Student: The target is the RNA polymerase sigma factor 70 region 4 type 2 domain-containing protein from Sphingomonadales, and the binder is a nanobody.

Target sequence: MIARLLIRLRHRRALRLIEQALATMDELPRAVFERARFGNLNHAQIADELGITVTEVEQHFAAAMLHIVDHTDPVGGP

Starting design: QVQLQESGGGLVQPGGSLRLSCAASGFTIGPFDMYWVRQAPEKGLEWVSTIEASDGSIYYKDSVKGRFTVSRDNAKNTLYLQMNSLKPEDAAQYYCAADYYGGGYYVIYRGQGTQVTVSS

The predicted pose of the binder on its target:
């Protein structure tokens, strides 16, 4: 019981942290990340939608991932 | 404690090869999408490769296709990047990263990086 409650609390905290990380992210990295991870688009599709190059998508995606890592705590194991 | 630890970087001549490893501890890599990214002073941060957990689909940035091969060994909990035909523009700090999205839950981890230097 306590372990399951701690897991649920960690999930809610992780969701809050990811939302905060996205809110503090620059517009283009956020737009790229959301499309790649939540919208299931590949990098060429993202480039077409956003009117940028695939190279720019690659750069923004890497930047977004590291921004999120810097603004979220790692979840300890289950 | 969750950790990703890269190794295998070093100094290599142009045309040479290196194999990077990324060993995971504190979680199992199987359900995670895994990534290689790199950072160079003059180029900034770039995505290099992805291997997806769901079906094992593999993607590379265009400039490394045919030269780099990503793979994972779930039994060893380790991600690999085989880099062949290395060029000076491949010199960078290489990081591995892992993320999971499911059930309204998102988590991402990254390592400290390993340096790849290419010099004549």

With residues numbered sequentially along each chain, how does the nanobody sit?

Tutor: Everything said here about binding is inferred from predicted structures, with nothing measured. The binder's D33 in CDR1 and D99 in CDR3 form salt bridges with target R37, while Y35 in CDR1 rests on target F61 and M65. In CDR3, Y101 meets target F38, Y105 target H11, Y106 target I18 and F33, and I108 target M65 and V69. From the framework, L45 touches target L66, W47 covers target E58 and A62, and R110 lies against target L66 and V69 while pairing with target D70. This is our initial working design.

Student: What happens in the first trial, with Y35W and Y105N?

Tutor: Predicted affinity is about the same, so neither edit is kept. The pose shifts, and the larger W35 lies on target M65 and V69, leaving F61. N105 loses target H11, while the binder's Q3 and L4 reach target G76 and V75. Gains may offset losses.

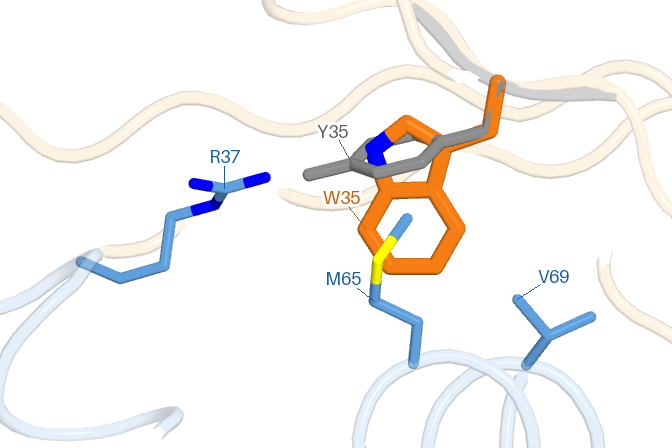
Y35W beside target R37, M65 and V69, with the old side chain gray, the new one orange and target residues blue. Throughout, dashed lines are the polar contacts of just the one model drawn; the text goes by what most predictions agree on, which may be fewer bonds.

Student: What about D99G and Y106D?

Tutor: They are predicted to impair binding severely. The variant cannot be placed reliably, so its contacts are unknown. Glycine cannot form the salt bridge to target R37, and aspartate brings charge where a ring covered the hydrophobic target I18 and F33. Either could be costly.

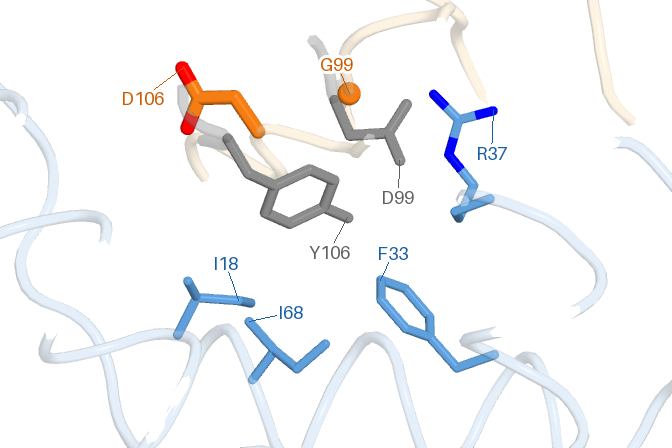
Y106D and D99G with target I18, F33, R37 and I68.

Student: And G26A with Y35L, both in CDR1?

Tutor: That pair is inferior by the score, and its pose is uncertain. G26 has no lasting target contact, so suspicion falls on position 35, where leucine may cover target F61 and M65 less well than tyrosine.

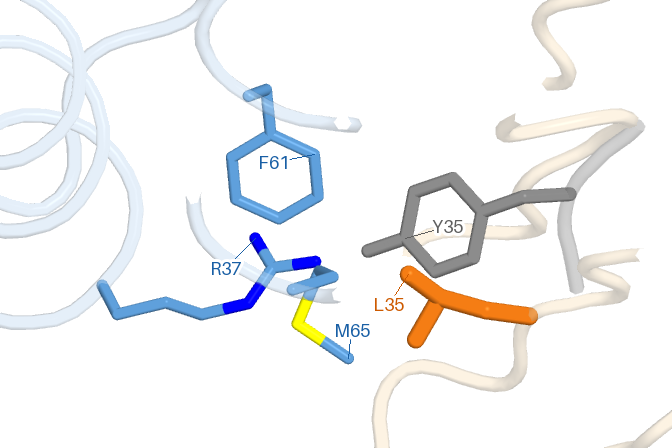
Y35L with target R37, F61 and M65.

Student: How do Y35H and Y106F fare?

Tutor: Predicted affinity is lower, with no dependable pose. Histidine offers target F61 and M65 a smaller, more polar ring, and phenylalanine removes the hydroxyl from the ring beside target I18 and F33. Their effects cannot be separated.

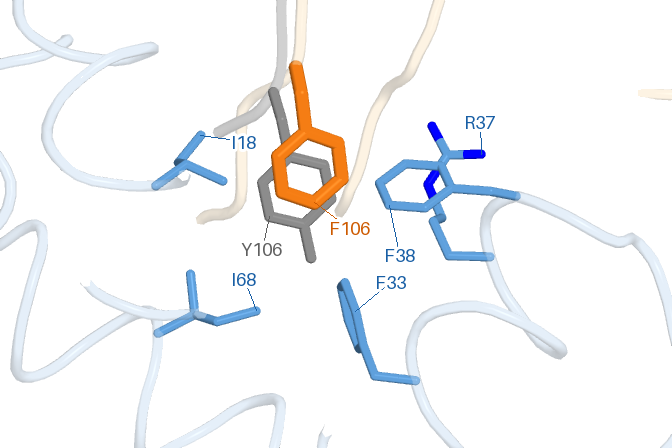
Y106F among target I18, F33, R37, F38 and I68.

Student: Suppose Y106F comes with D33Y instead?

Tutor: This is predicted to diminish binding, and the placement is again unresolved. D33Y replaces an acid paired with target R37 by a bulky ring. The shared Y106F could contribute to both setbacks, but it is not tested alone.

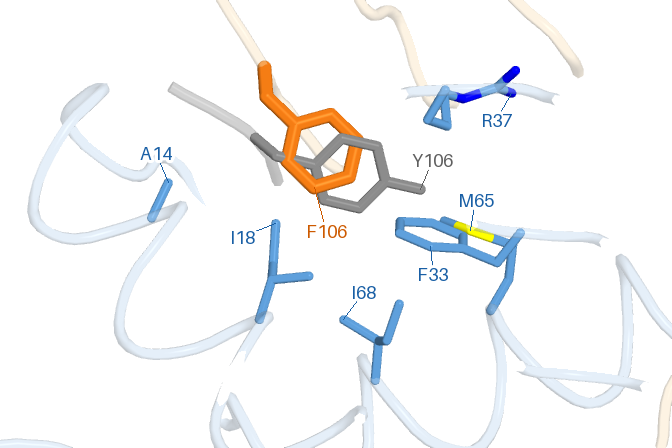
Y106F with target A14, I18, F33, R37, M65 and I68.

Student: What do Y35E and Y105K do?

Tutor: Predicted affinity is far lower, and no trustworthy pose emerges. Both tyrosines become charged residues, one formerly against target F61 and M65, the other against target H11. Burying glutamate on that hydrophobic pair would probably be expensive.

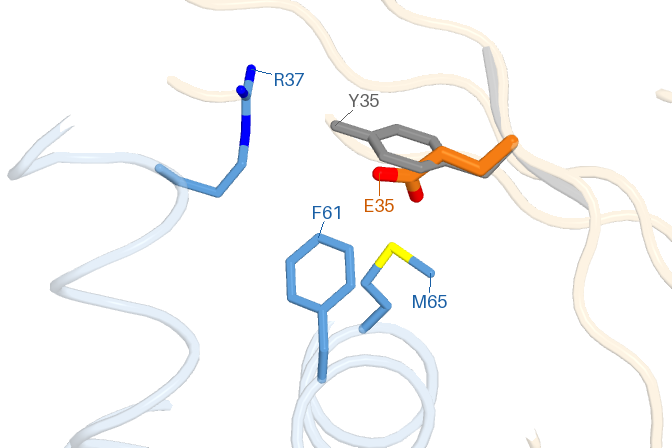
Y35E beside target R37, F61 and M65.

Student: How about Y101F and I108A, in CDR3?

Tutor: They are predicted to improve binding, and both enter the working design. F101 still lies on target F38, so that contact needs no hydroxyl. A108 keeps target V69 but gives up M65, and the binder's L45 gains target A63. A smaller residue at 108 may let the surfaces settle together, though either edit could be responsible.

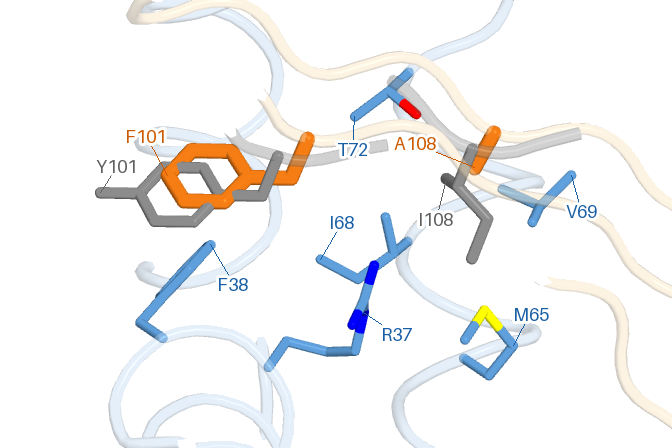
I108A and Y101F with target R37, F38, M65, I68, V69 and T72.

Student: From there, what follows from F101D and G104W?

Tutor: The variant is far inferior by the score and lacks a reliable pose. Aspartate is probably a poor substitute for the ring against target F38. G104 only grazes target H11, and tryptophan there could crowd the site or restrict the loop.

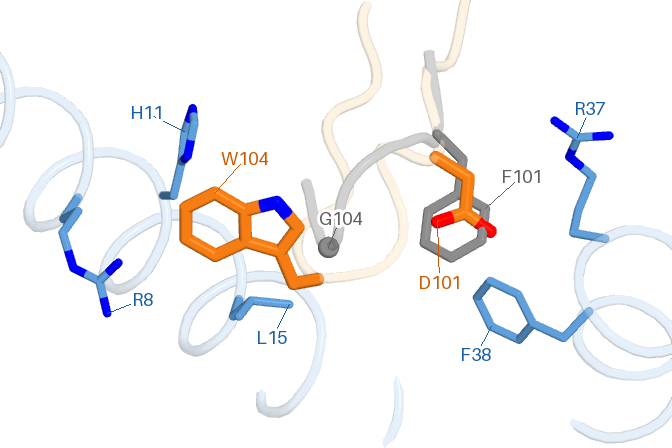
F101D and G104W with target R8, H11, L15, R37 and F38.

Student: And Y35A with F101W?

Tutor: These are predicted to diminish binding sharply, leaving the pose in doubt. In the working design, Y35 hydrogen-bonds to target R37 as well as covering target F61 and M65. Alanine lacks both the hydroxyl and the ring, while tryptophan may be too large beside target F38.

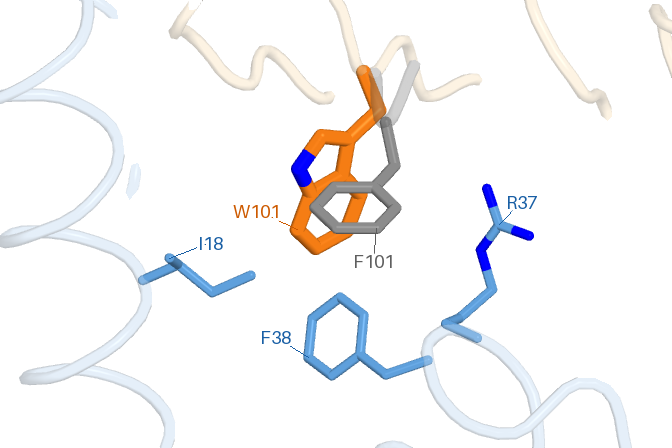
F101W near target I18, R37 and F38.

Student: What comes of Y35R and Y105H?

Tutor: Predicted affinity is much lower, with no credible placement. Arginine would put a positive charge near target R37, the tyrosine's hydrogen-bond partner, so repulsion is plausible. Changing the ring against target H11 may also matter.

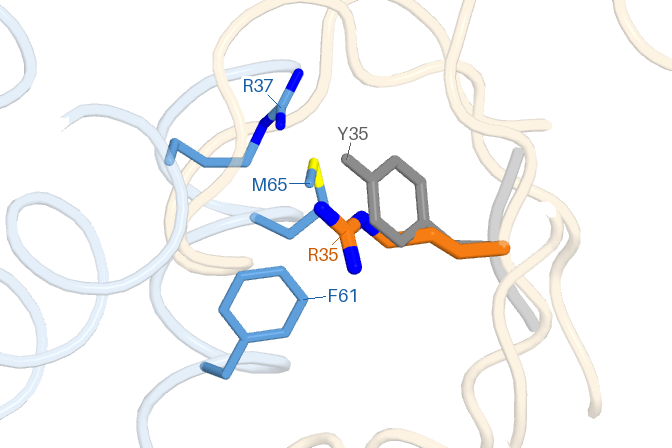
Y35R with target R37, F61 and M65.

Student: What about A108L and Y109D, at the end of CDR3?

Tutor: They are predicted to impair binding greatly, and the new contacts cannot be established. A108 sits against target V69, which Y109 only brushes. Leucine may overfill that space, and aspartate could be unwelcome near the acidic target D70.

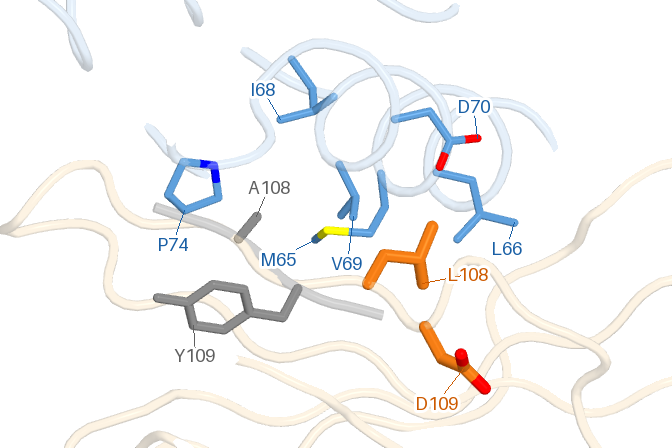
A108L and Y109D with target M65, L66, I68, V69, D70 and P74.

Student: How does the trial with D33N and Y105Q turn out?

Tutor: Predicted affinity is higher, and both edits join the working design. N33 loses the salt bridge and only skims target R37, while Q105 leaves target H11 for a faint contact with target V75. Meanwhile, the binder's D99 now rests against target R37, and Y106 gains target F38. The benefit may come from these neighbours seating better, with neither edit isolated.

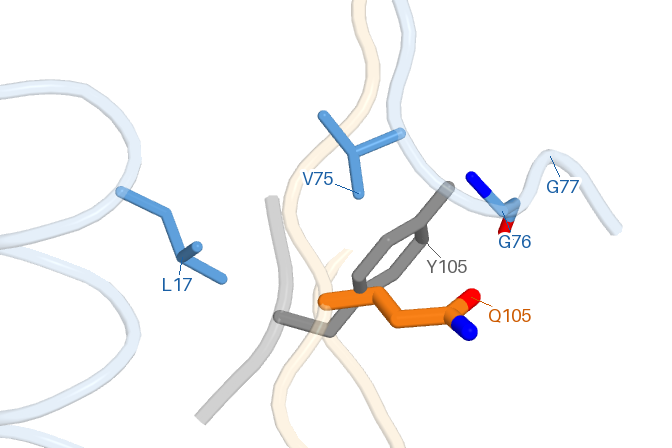
Y105Q with target L17, V75, G76 and G77.

Student: What is the effect of F101M and A108Y?

Tutor: The result is far inferior by the score. M101 retains target F38, but Y108 trades target V69 for I18, I68 and T72. The pose shifts, separating framework V37 and L45 from target A62, and W47 from target H43. Bulk at 108 may lever the framework away despite making new contacts.

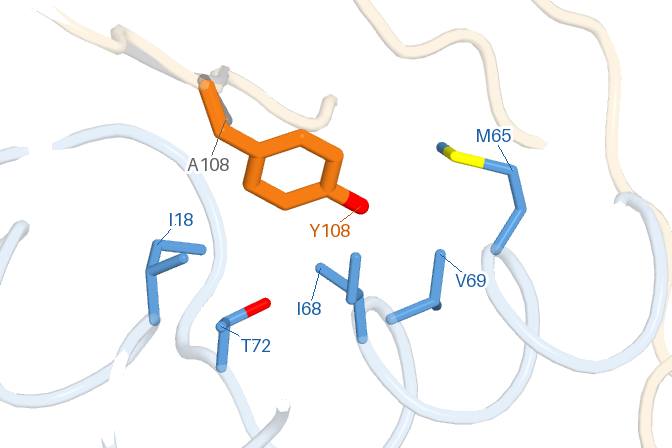
A108Y among target I18, M65, I68, V69 and T72.

Student: And A97W with Y100N, both in CDR3?

Tutor: Predicted affinity is far lower, and no pose is convincing. A97 lies directly against target M65, where tryptophan probably lacks room. Y100 has only a glancing contact with target R37, though it might help shape the loop.

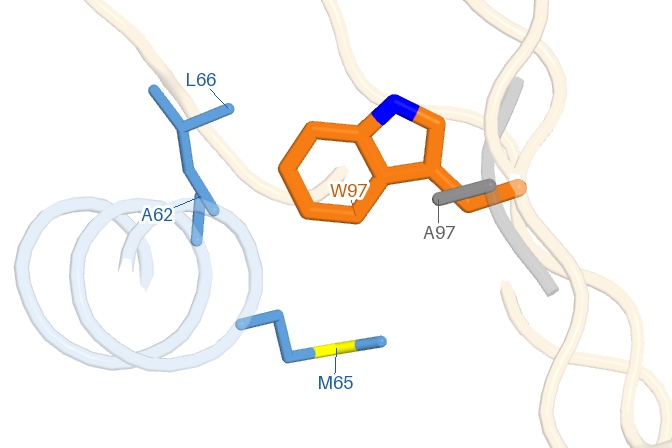
A97W beside target A62, M65 and L66.

Student: What happens with Y35F and A108L?

Tutor: Together they are predicted to diminish binding greatly. F35 keeps target M65 but loses target F61 and the hydrogen bond to target R37. L108 extends beyond target V69 to I68 and T72. The binder moves, and framework W47 loses its backbone hydrogen bond to target E58. The missing hydroxyl and the added bulk are both plausible causes.

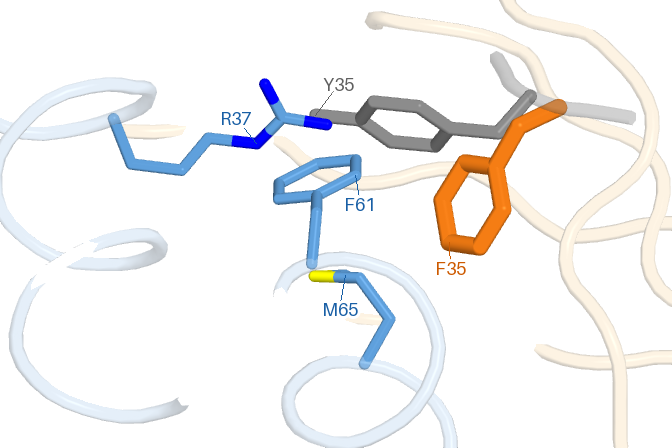
Y35F with target R37, F61 and M65.

Student: How do F101Q and Q105Y compare with the working design?

Tutor: They are far inferior by the score. Q101 still touches target F38, and Y105 reaches target H11 and A14. However, D99 no longer nestles against target R37, and Y106 loses target F38, reversing the earlier gains. A polar amide probably also suits target F38 less than a phenyl ring does.

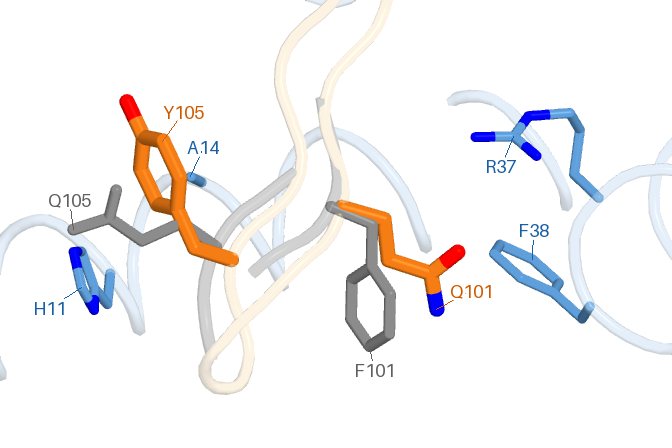
Q105Y and F101Q with target H11, A14, R37 and F38.

Student: What about F32G in CDR1, together with F101L?

Tutor: This pair is predicted to impair binding. L101 maintains the contact with target F38, and position 32 has no persistent target contact before or after, so the contacts do not explain the decline.

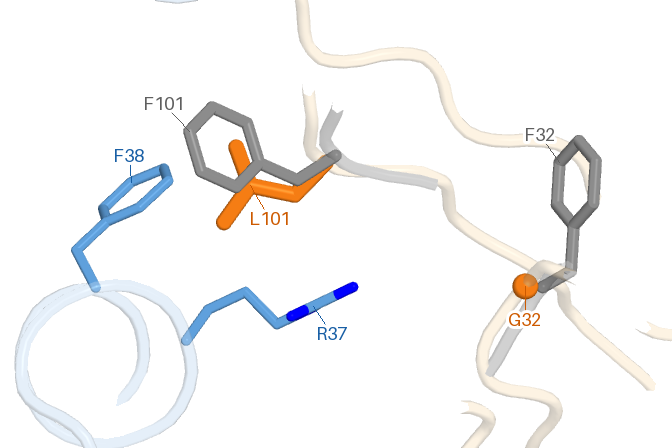
F101L and F32G with target R37 and F38.

Student: And Y106S with Y109R?

Tutor: Predicted affinity is much lower. Y106 spans target I18, F33, F38 and I68, whereas serine reaches only I18. The binder's F101 picks up target I18, F33 and R37, apparently without compensating. R109 preserves the tyrosine's contact with target P74, making the lost ring at 106 the likelier cause.

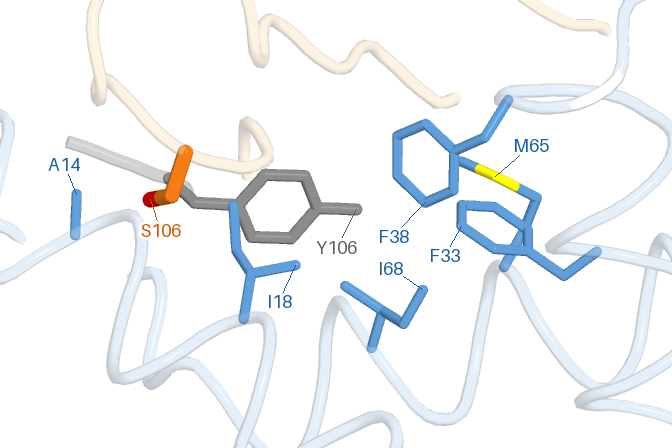
Y106S among target A14, I18, F33, F38, M65 and I68.

Student: What do D55R in CDR2 and Q105R do?

Tutor: Predicted affinity is essentially unchanged, so the working design stays. Neither residue at 55 holds a target contact, and R105 exchanges a light touch on target V75 for one on target L17, which F101 also reaches. Both edited positions seem peripheral enough to accept arginine.

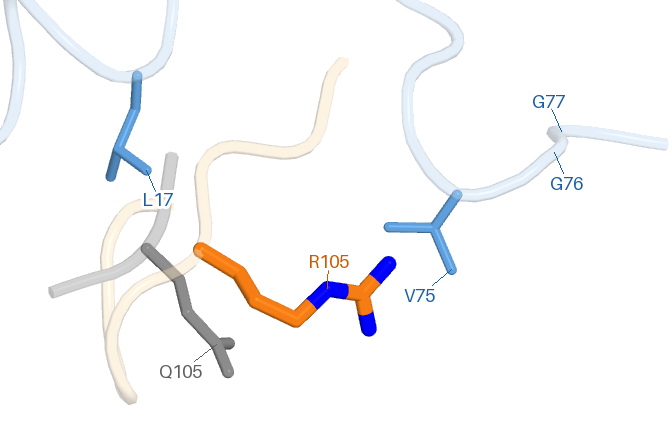
Q105R near target L17, V75, G76 and G77.

Student: Which design is best overall?

Tutor: The one carrying D33N, Y101F, Y105Q and I108A. It is far superior to the start by the score, and its interface is predicted with moderate confidence.

Final design: QVQLQESGGGLVQPGGSLRLSCAASGFTIGPFNMYWVRQAPEKGLEWVSTIEASDGSIYYKDSVKGRFTVSRDNAKNTLYLQMNSLKPEDAAQYYCAADYFGGGQYVAYRGQGTQVTVSS

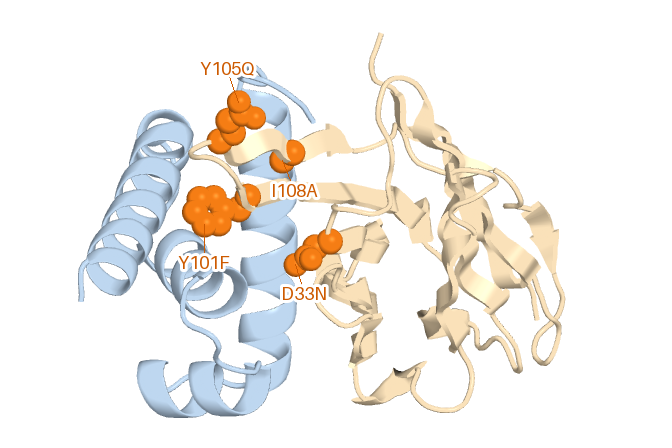
The final complex, with the target pale blue, the binder pale orange and the side chains changed by D33N, Y101F, Y105Q and I108A as orange spheres.

Student: What does this target want from a binder?

Tutor: Because the edits come in pairs, individual preferences are inferences. The predictions favor particular rings on its hydrophobic surface: tyrosine at 35 to cover target F61 and M65 and hydrogen-bond to target R37, phenylalanine at 101 against target F38, and tyrosine at 106 across target I18, F33, F38 and I68. They favor small residues at 97 and 108, facing target M65 and V69, and an acid at 99 for target R37. Position 33 can be neutral asparagine, and 105 needs no ring.

The favored design also keeps its framework contacts, with V37 and L45 on target A62 and L66, W47 and K61 at target E58, and R110 paired with target D70, although no trial edits these. The predictions argue against charge at 35, 101 or 106, against shrinking those rings, and against bulk at 97 or 108, even when the larger side chain touches more of the target.